# Designing a minibinder against HisH

A tryptophan on one of the target's β-strands is the most distinctive residue of this site, offering both a broad aromatic face and a ring NH for hydrogen bonding. The target was HisH, the glutaminase subunit of imidazole glycerol phosphate synthase, from a bacterium of the Terrabacteria group. The binder was a 70-residue miniprotein that met it with two helices. All structures and effects described here came from comparing computed models, and none was measured.

Target sequence: MARIVIVDYGMGNLASVRNALRAVGFEAAVSDDPAAVAGADGLVLPGVGAFGTGMQNLARRGLDQAVRQAAAAGRPVLGICLGMQLLLAEGDEGGPRPGLGLLEGRVARLPDGLPLPQIGWNLVEPQRDHPLFAGLPTPFWAYFDHAYAVEGEPPSTALALTDYGRTYPSVVGRGNLLGIQFHPEKSSRAGLRMLANWGRMVCDLISTRPST

Starting binder: GLKNLSKKERKRRKKQIRRVEKAFRDFGIAANEIADEAFDNGEFDLEEEFYNMSREAFKEAKKALRLLDN

Here is the predicted structure of the unmutated complex.
């Protein structure tokens, strides 16, 4: 059975993610132990709150390096909401700060003119086929709760786009790394389908890893 | 459309539309909170009903926002 670890770096949203994974057949351990994080078969980086606080909390516990180690080892890493943002190169919520630097992109406040934070259901537009979207309609509705998003021209890692005052990547990914700006654990059947798809990707990668 | 209104009338109409949007958004948020609790409690029929209501409210909120661009 795959060892999925939800990284506990003190930014919340742990129980909802674990409950959603369990609902689709995947047990996950919540841990703040860098060794458990670095050795996991798949990682979920959850969380809500400010980018700067999130990075401080990861660094304080050595979890930033543990996540980088798992990513470098080719283990699937799924960032959700704040966790997606922390996978990126930079963000400025709570002050300008480098991210984990695992995916390109900079996080900035969404433009004024619409209510912020964006709270509620909005459309997600997949830009290409990807196993994460298997069995989902195109587009699909998902639940958002954020005021900051990737700014500028969508990067080559953009897998899906959403419009809220401007168009921005709502899903990013490259190789074993995926980021979701919305909350799949709160997005009903579509969100649960995505989590099931990701859990399957973890299991598939275990079966293809070289023996060491 | 908003194009046929005076500047003062256009501003007033946009404020009215924003109030409609907020009403739908607030309803959708409240419905979503019920759905989240129902999911955590294993009440999946109730969860589905309130997620559906929430999504529909946000569809209407989005329609209202599009009227602000006229």
């Amino acid at each position: 059975m795959a060892r999925i670890v939800i990284v506990d770096y003190g930014m919340g949203n742990l129980a909802s993610v674990r409950n959603a994974l369990r609902a689709v057949g995947f047990e996950a351990a919540v841990s703040d132990d860098p060794a458990a994080v670095a050795g996991a078969d798949g990682l979920v980086l959850p969380g809500v709150g400010a980018f700067g606080t999130g990075m401080q909390n990861l660094a304080r516990r050595g979890l930033d390096q543990a996540v980088r180690q798992a990513a470098a080892a080719g283990r699937p890493v799924l960032g959700i909401c704040l966790g997606m943002q922390l996978l990126l190169a930079e963000g400025d919520e709570g002050g300008p700060r480098p991210g984990l630097g695992l995916l390109e992109g900079r996080v900035a406040r969404l433009p004024d003119g619409l209510p912020l934070p964006q709270i509620g259901w909005n459309l997600v537009e997949p830009q290409r086929d990807h196993p994460l979207f298997a069995g989902l309609p195109t587009p699909f509705w998902a639940y958002f709760d954020h005021a900051y998003a990737v700014e500028g021209e969508p990067p080559s890692t953009a897998l899906a786009l959403t419009d809220y005052g401007r168009t921005y990547p709502s899903v990013v990914g490259r190789g074993n790394l995926l980021g979701i700006q919305f909350h799949p654990e709160k997005s009903s059947r579509a969100g649960l389908r995505m989590l099931a798809n990701w859990g399957r990707m973890v299991c598939d990668l275990i079966s293809t890893r070289p023996s060491t | 459309g908003l194009k046929n209104l005076s500047k003062k009338e256009r501003k007033r109409r946009k404020k009215q539309i924003r109030r409609v949007e907020k009403a739908f958004r607030d309803f959708g948020i409240a419905a979503n909170e019920i759905a989240d609790e129902a999911f955590d409690n294993g009440e999946f029929d109730l969860e589905e009903e309130f997620y559906n209501m929430s999504r529909e409210a946000f569809k209407e909120a989005k329609k209202a926002l599009r009227l602000l661009d006229n």

In the starting model, the tryptophan, Trp121, was surrounded by binder residues Asn32 on helix 1 and Tyr51, Ser54, Arg55 and Phe58 on helix 2. Toward one end of the site, the binder's Arg25 and Leu65 rested on a target loop containing Leu114 and Pro115. Toward the other, its Phe39 lay against target helices and its Glu47 paired with the target's Arg189.

Each mutant was built on the best design so far, called the reference, and compared with it. Mutations always refer to the binder.

## R55K

The predicted effect of R55K was neutral. Arg55, on helix 2, had packed against the target's Trp121 and Trp141. Lysine kept the positive charge and the Trp141 contact but no longer touched Trp121, and the salt bridge from binder Glu47 to target Arg189 also disappeared. Neither loss seemed to matter much, and the starting design remained the reference.

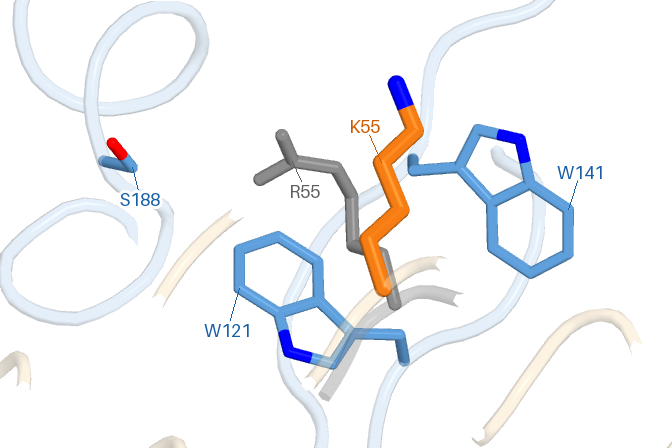
R55K beside target residues Trp121, Trp141 and Ser188, with the old side chain in gray, the new one in orange and the target's residues in blue. Throughout, dashed lines are the polar contacts of just the one model drawn; some don't hold up in repeat predictions, and the text doesn't count them.

## F58Y

F58Y had a negative predicted effect and was discarded. Phe58, on helix 2, had lain across the target strand at Ile119, Gly120 and Trp121. With tyrosine, the complex could not be modelled with confidence, so no new contacts could be read. One plausible explanation is that this snug, largely nonpolar spot offered the added hydroxyl neither room nor a partner.

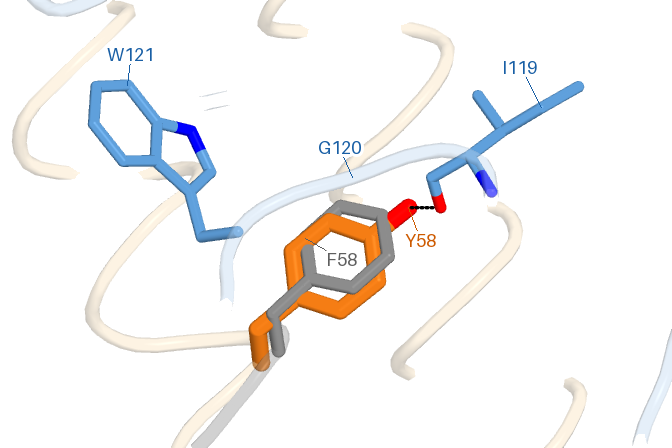
F58Y with the target's Ile119, Gly120 and Trp121.

## E47M

For E47M, the predicted effect was negative, and the reference stayed as it was. Methionine removed the charge on helix 2 that had paired with the target's Arg189, and the mutant had no reliable docked position. The missing salt bridge is an incomplete explanation, since R55K had lost it without penalty.

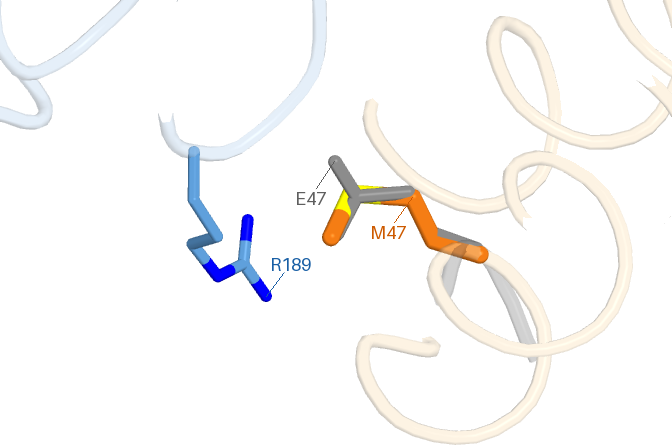
E47M laid onto the pose of the earlier design, with the target's Arg189.

## N32Q

N32Q produced a large positive predicted effect and became the reference. Asn32, on helix 1, had hydrogen-bonded to the target's Trp121 and packed against Tyr143. Glutamine preserved these interactions, while also packing on Trp121 and hydrogen-bonding to the backbone of Lys186. The binder's Asp36 and Tyr51 came to rest against Lys186 as well. The extra methylene probably gave the amide enough reach to link the tryptophan with the neighboring target loop.

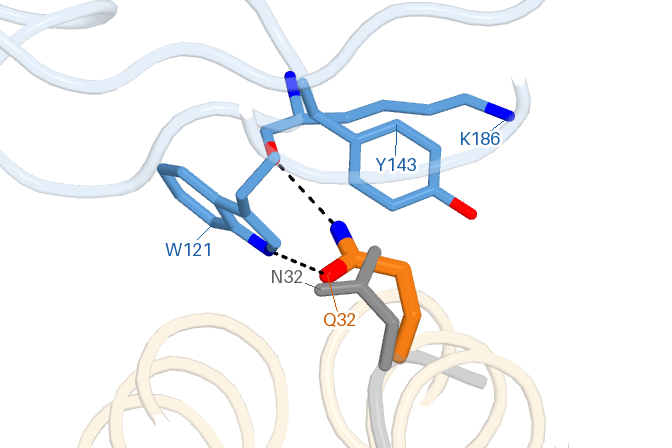
N32Q among the target's Trp121, Tyr143 and Lys186.

## K62L

With K62L, the predicted effect was positive, and the mutation was carried forward alongside N32Q. Lys62, on helix 2, had made a hydrogen bond to the target's Asn122. Leucine gave this up and instead packed against Asn122, Trp141 and Tyr164, while binder Leu65 gained contact with target Pro115. Covering this partly aromatic patch with a nonpolar group was likely worth more than a hydrogen bond from a flexible lysine.

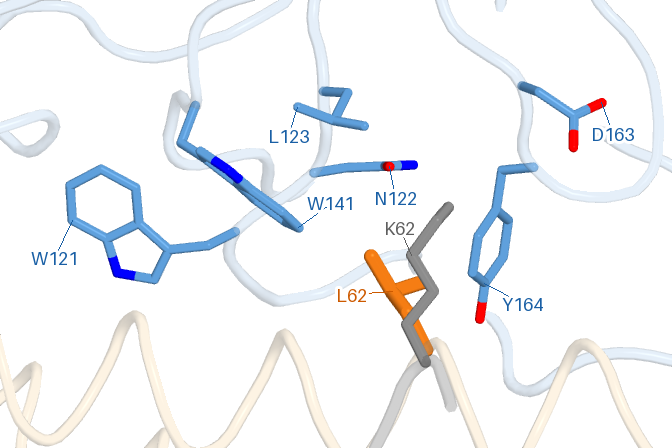
K62L with target residues Trp121, Asn122, Leu123, Trp141, Asp163 and Tyr164.

## F44Y

F44Y was neutral in its predicted effect and was not kept. Neither phenylalanine nor tyrosine at this helix 2 position made lasting contact with the target. Unlike at position 58, the hydroxyl was added away from the interface, which probably explains why it was tolerated.

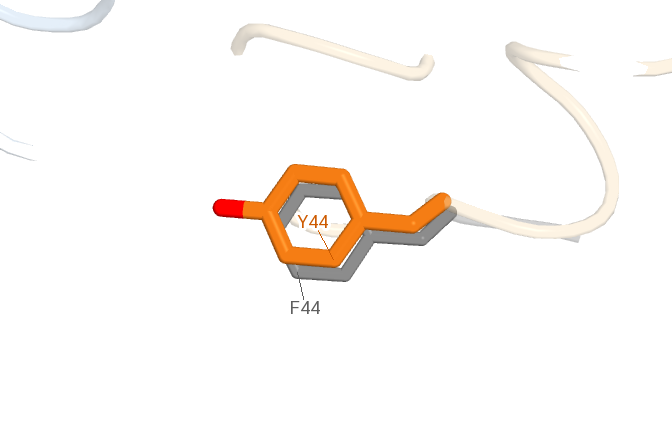
F44Y, with no target residue near enough to be drawn.

## R55K on N32Q/K62L

Repeated on the newer reference, R55K again had a neutral predicted effect and was not adopted. This time lysine packed against both Trp121 and Trp141 of the target, as arginine had. Either long, basic side chain appeared able to lie along these rings, with no clear need for arginine's guanidinium group.

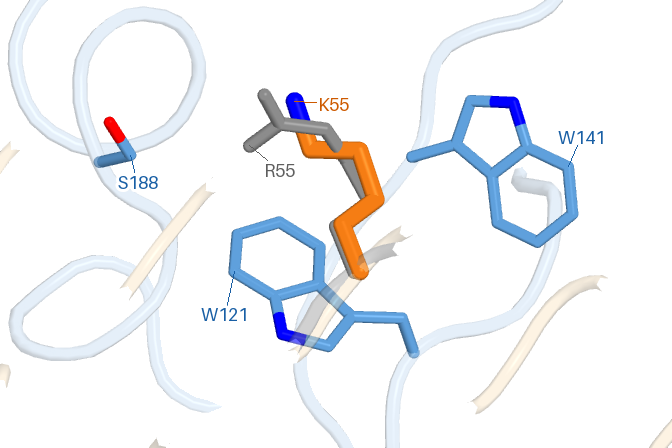
R55K next to the target's Trp121, Trp141 and Ser188.

## E47A/R55K/R66K

The predicted effect of E47A/R55K/R66K, all on helix 2, was positive, and the triple mutant took over as the reference. Glu47 had already ceased to make stable contact with the target, and alanine made none either. Position 66 stayed clear of the target before and after, and Lys55 kept the packing on Trp121 and Trp141.

The visible gain came from an unchanged binder residue, Glu48, which now hydrogen-bonded to the target's Ser188 and packed against Arg189. Removing the adjacent negative charge may have helped it settle there. However, R55K alone had been neutral and the other mutations were not tested singly, so none could be given the credit.

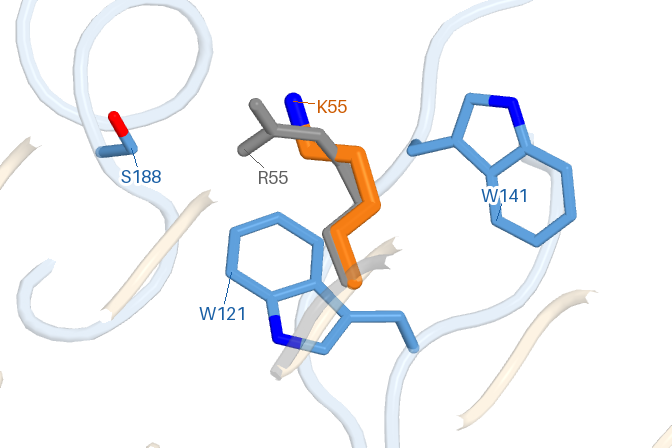
R55K in the triple mutant, with target residues Trp121, Trp141 and Ser188.

## K7P

K7P made no appreciable difference to the prediction, and lysine was retained. Neither residue engaged the target from this position. Proline usually disrupts a helix, but so near the start of helix 1 it may have been easy to accommodate.

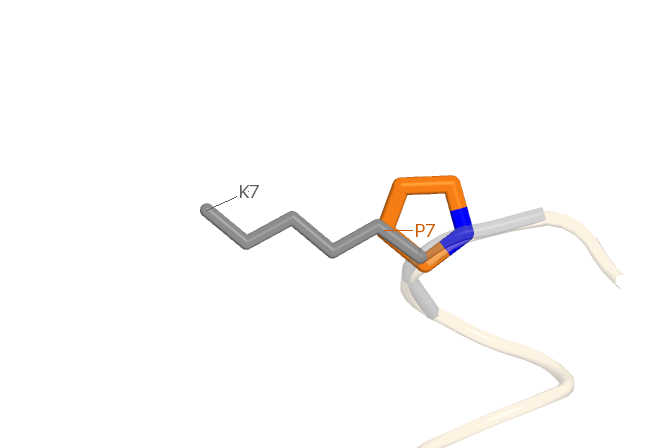
K7P, which has no target residue within drawing range.

## E21F

For E21F, the predicted effect came out neutral, leaving the reference unchanged. Glu21, on helix 1, had only grazed the target's Pro115. Phenylalanine packed against it, as aromatic rings often do with proline, but binder Arg25 lost its own contact there. One contact apparently just replaced another.

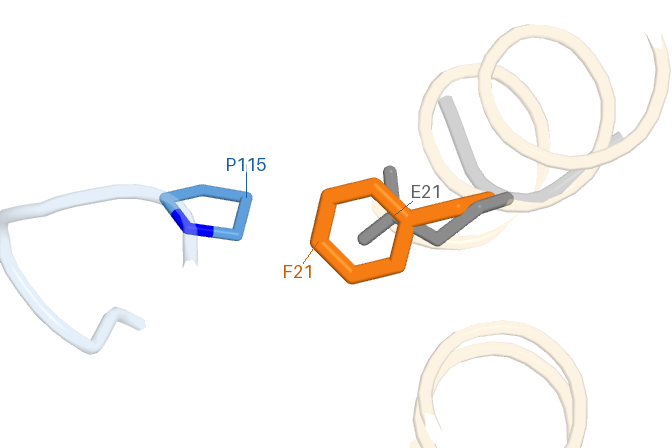
E21F beside the target's Pro115.

## Q32K

Q32K had a strongly negative predicted effect and was rejected. Lysine still packed on the target's Trp121 and Tyr143, and it both touched Lys186 and hydrogen-bonded to its backbone. What it lacked was glutamine's hydrogen bond to Trp121. Elsewhere, the binder lost the salt bridge from Asp36 to Lys186, the hydrogen bond from Asp40 to Ser16, and Tyr51's packing on Lys186.

Length alone was therefore not enough. Lysine's side chain cannot accept a hydrogen bond from the tryptophan NH, and its positive charge beside Lys186 may have unsettled the surrounding contacts.

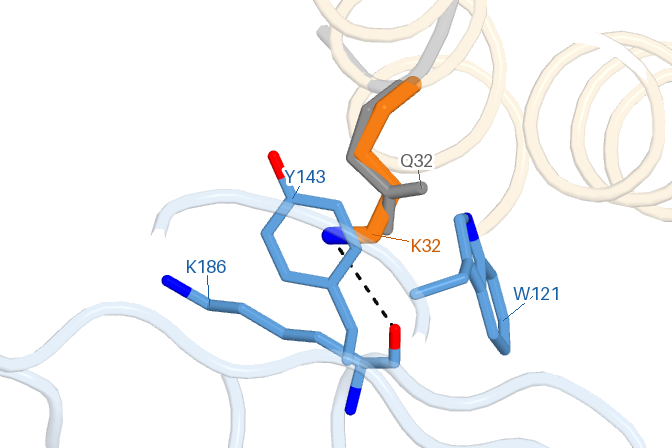
Q32K with target residues Trp121, Tyr143 and Lys186.

## E48D

A neutral predicted effect followed from E48D, so glutamate stayed. The shorter aspartate on helix 2 kept the hydrogen bond to the target's Ser188 and the salt bridge to Arg189, losing only the packing against Arg189. This suggested that the carboxylate mattered more than the length of the chain carrying it.

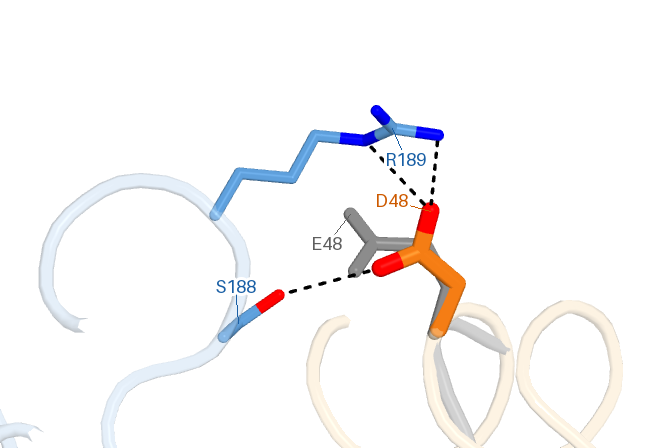
E48D alongside the target's Ser188 and Arg189.

## E21W

The predicted effect of E21W was likewise neutral, and it was set aside. Tryptophan packed on the target's Pro115, which glutamate had scarcely reached, and binder Arg25 again lost that contact. The larger ring seemed to make the same even trade as phenylalanine.

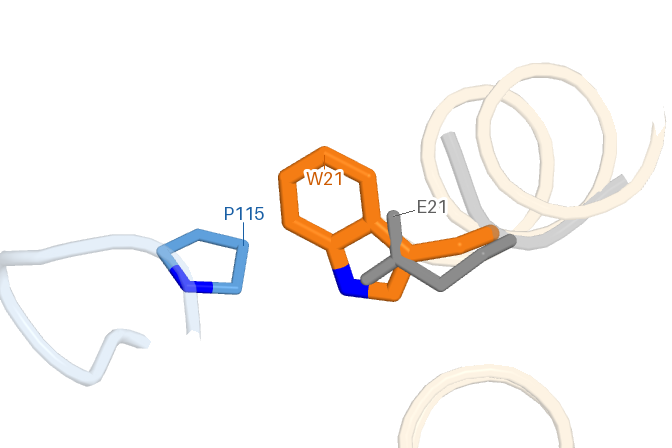
E21W next to the target's Pro115.

## L65N

With L65N, the predicted effect was large and negative, and leucine was kept. Leu65, toward the end of helix 2, had packed against the target's Leu114 and Pro115, whereas asparagine held no contact with the target. The distant salt bridge from binder Asp36 to target Lys186 was lost too. A small polar amide suits a hydrophobic loop poorly, and releasing this end may have loosened the wider interface.

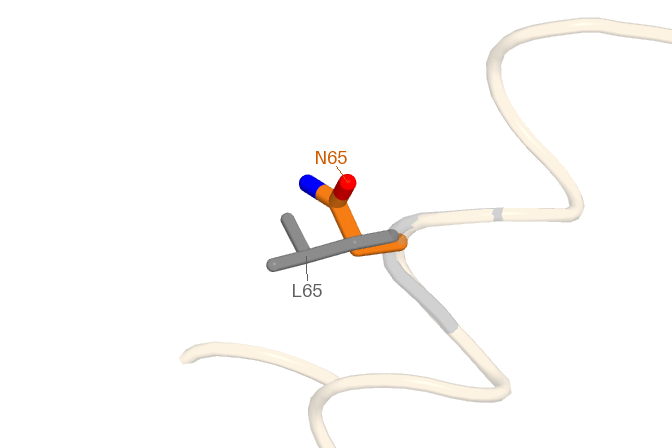
L65N with the old binder laid onto the new pose and no target residue close enough to be drawn.

## Q32N/A47E/Y51R

Together, Q32N/A47E/Y51R gave a strongly negative predicted effect and did not replace the reference. Asn32 kept the hydrogen bond to the target's Trp121 and the packing on Tyr143, but lost the packing on Trp121 and the bond to the Lys186 backbone. Glu47 only brushed Ser188, which alanine had not contacted, while binder Glu48 lost its hydrogen bond to Ser188 and its packing on Arg189. Arg51 touched the same target residues as tyrosine had: Trp121, Lys186 and Ser188.

Undoing N32Q probably contributed, given its earlier benefit. The restored acid beside Glu48 and the new positive charge near Lys186 may also have hurt, but this mutant could not separate the effects.

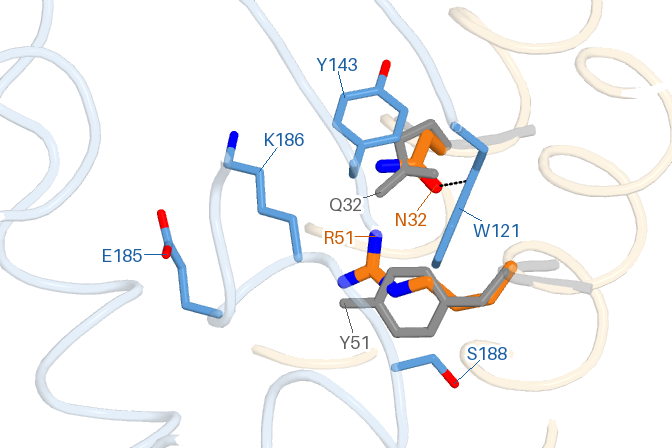
Y51R and Q32N with the target's Trp121, Tyr143, Glu185, Lys186 and Ser188.

## The resulting design

The best design overall was N32Q/E47A/R55K/K62L/R66K. Its interface was modelled with confidence, and the predicted effect relative to the starting binder was large and positive.

Final binder: GLKNLSKKERKRRKKQIRRVEKAFRDFGIAAQEIADEAFDNGEFDLAEEFYNMSKEAFKEALKALKLLDN

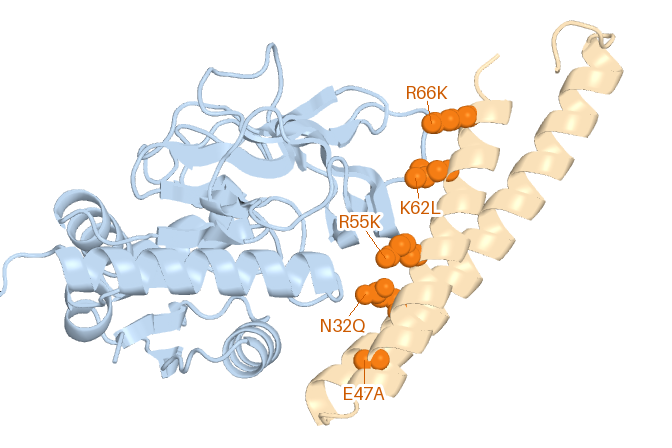
The whole final complex, with the target in pale blue, the binder in pale orange and the side chains that differ from the start as orange spheres.

## What the target wants from a binder

The predictions favored a binder that enclosed the target's Trp121. Glutamine served best at binder position 32, where a long, neutral amide could bond to both the tryptophan and the Lys186 backbone. Phenylalanine suited position 58, and either lysine or arginine suited 55. Tyr51 and Ser54 completed the enclosure, though neither was varied alone.

Nonpolar side chains were favored further along helix 2, with leucine at 62 against the target's Asn122 and Trp141, and at 65 against Leu114 and Pro115. On the other side, either acid at 48 could pair with Ser188 and Arg189. The models also placed binder Asp36 on Lys186, Asp40 on Ser16 and Asn19, Phe39 on Asn19, Ala20, Ala23 and Leu192, Ile29 on Ile119, Arg25 on Pro115, and Lys59 on Trp141, although these positions went untested.

The predictions argued against asparagine or lysine at 32, tyrosine at 58, asparagine at 65 and, in the starting design, methionine at 47. They offered no reward for aromatic rings at 21, which appeared only to take over a contact the binder already had.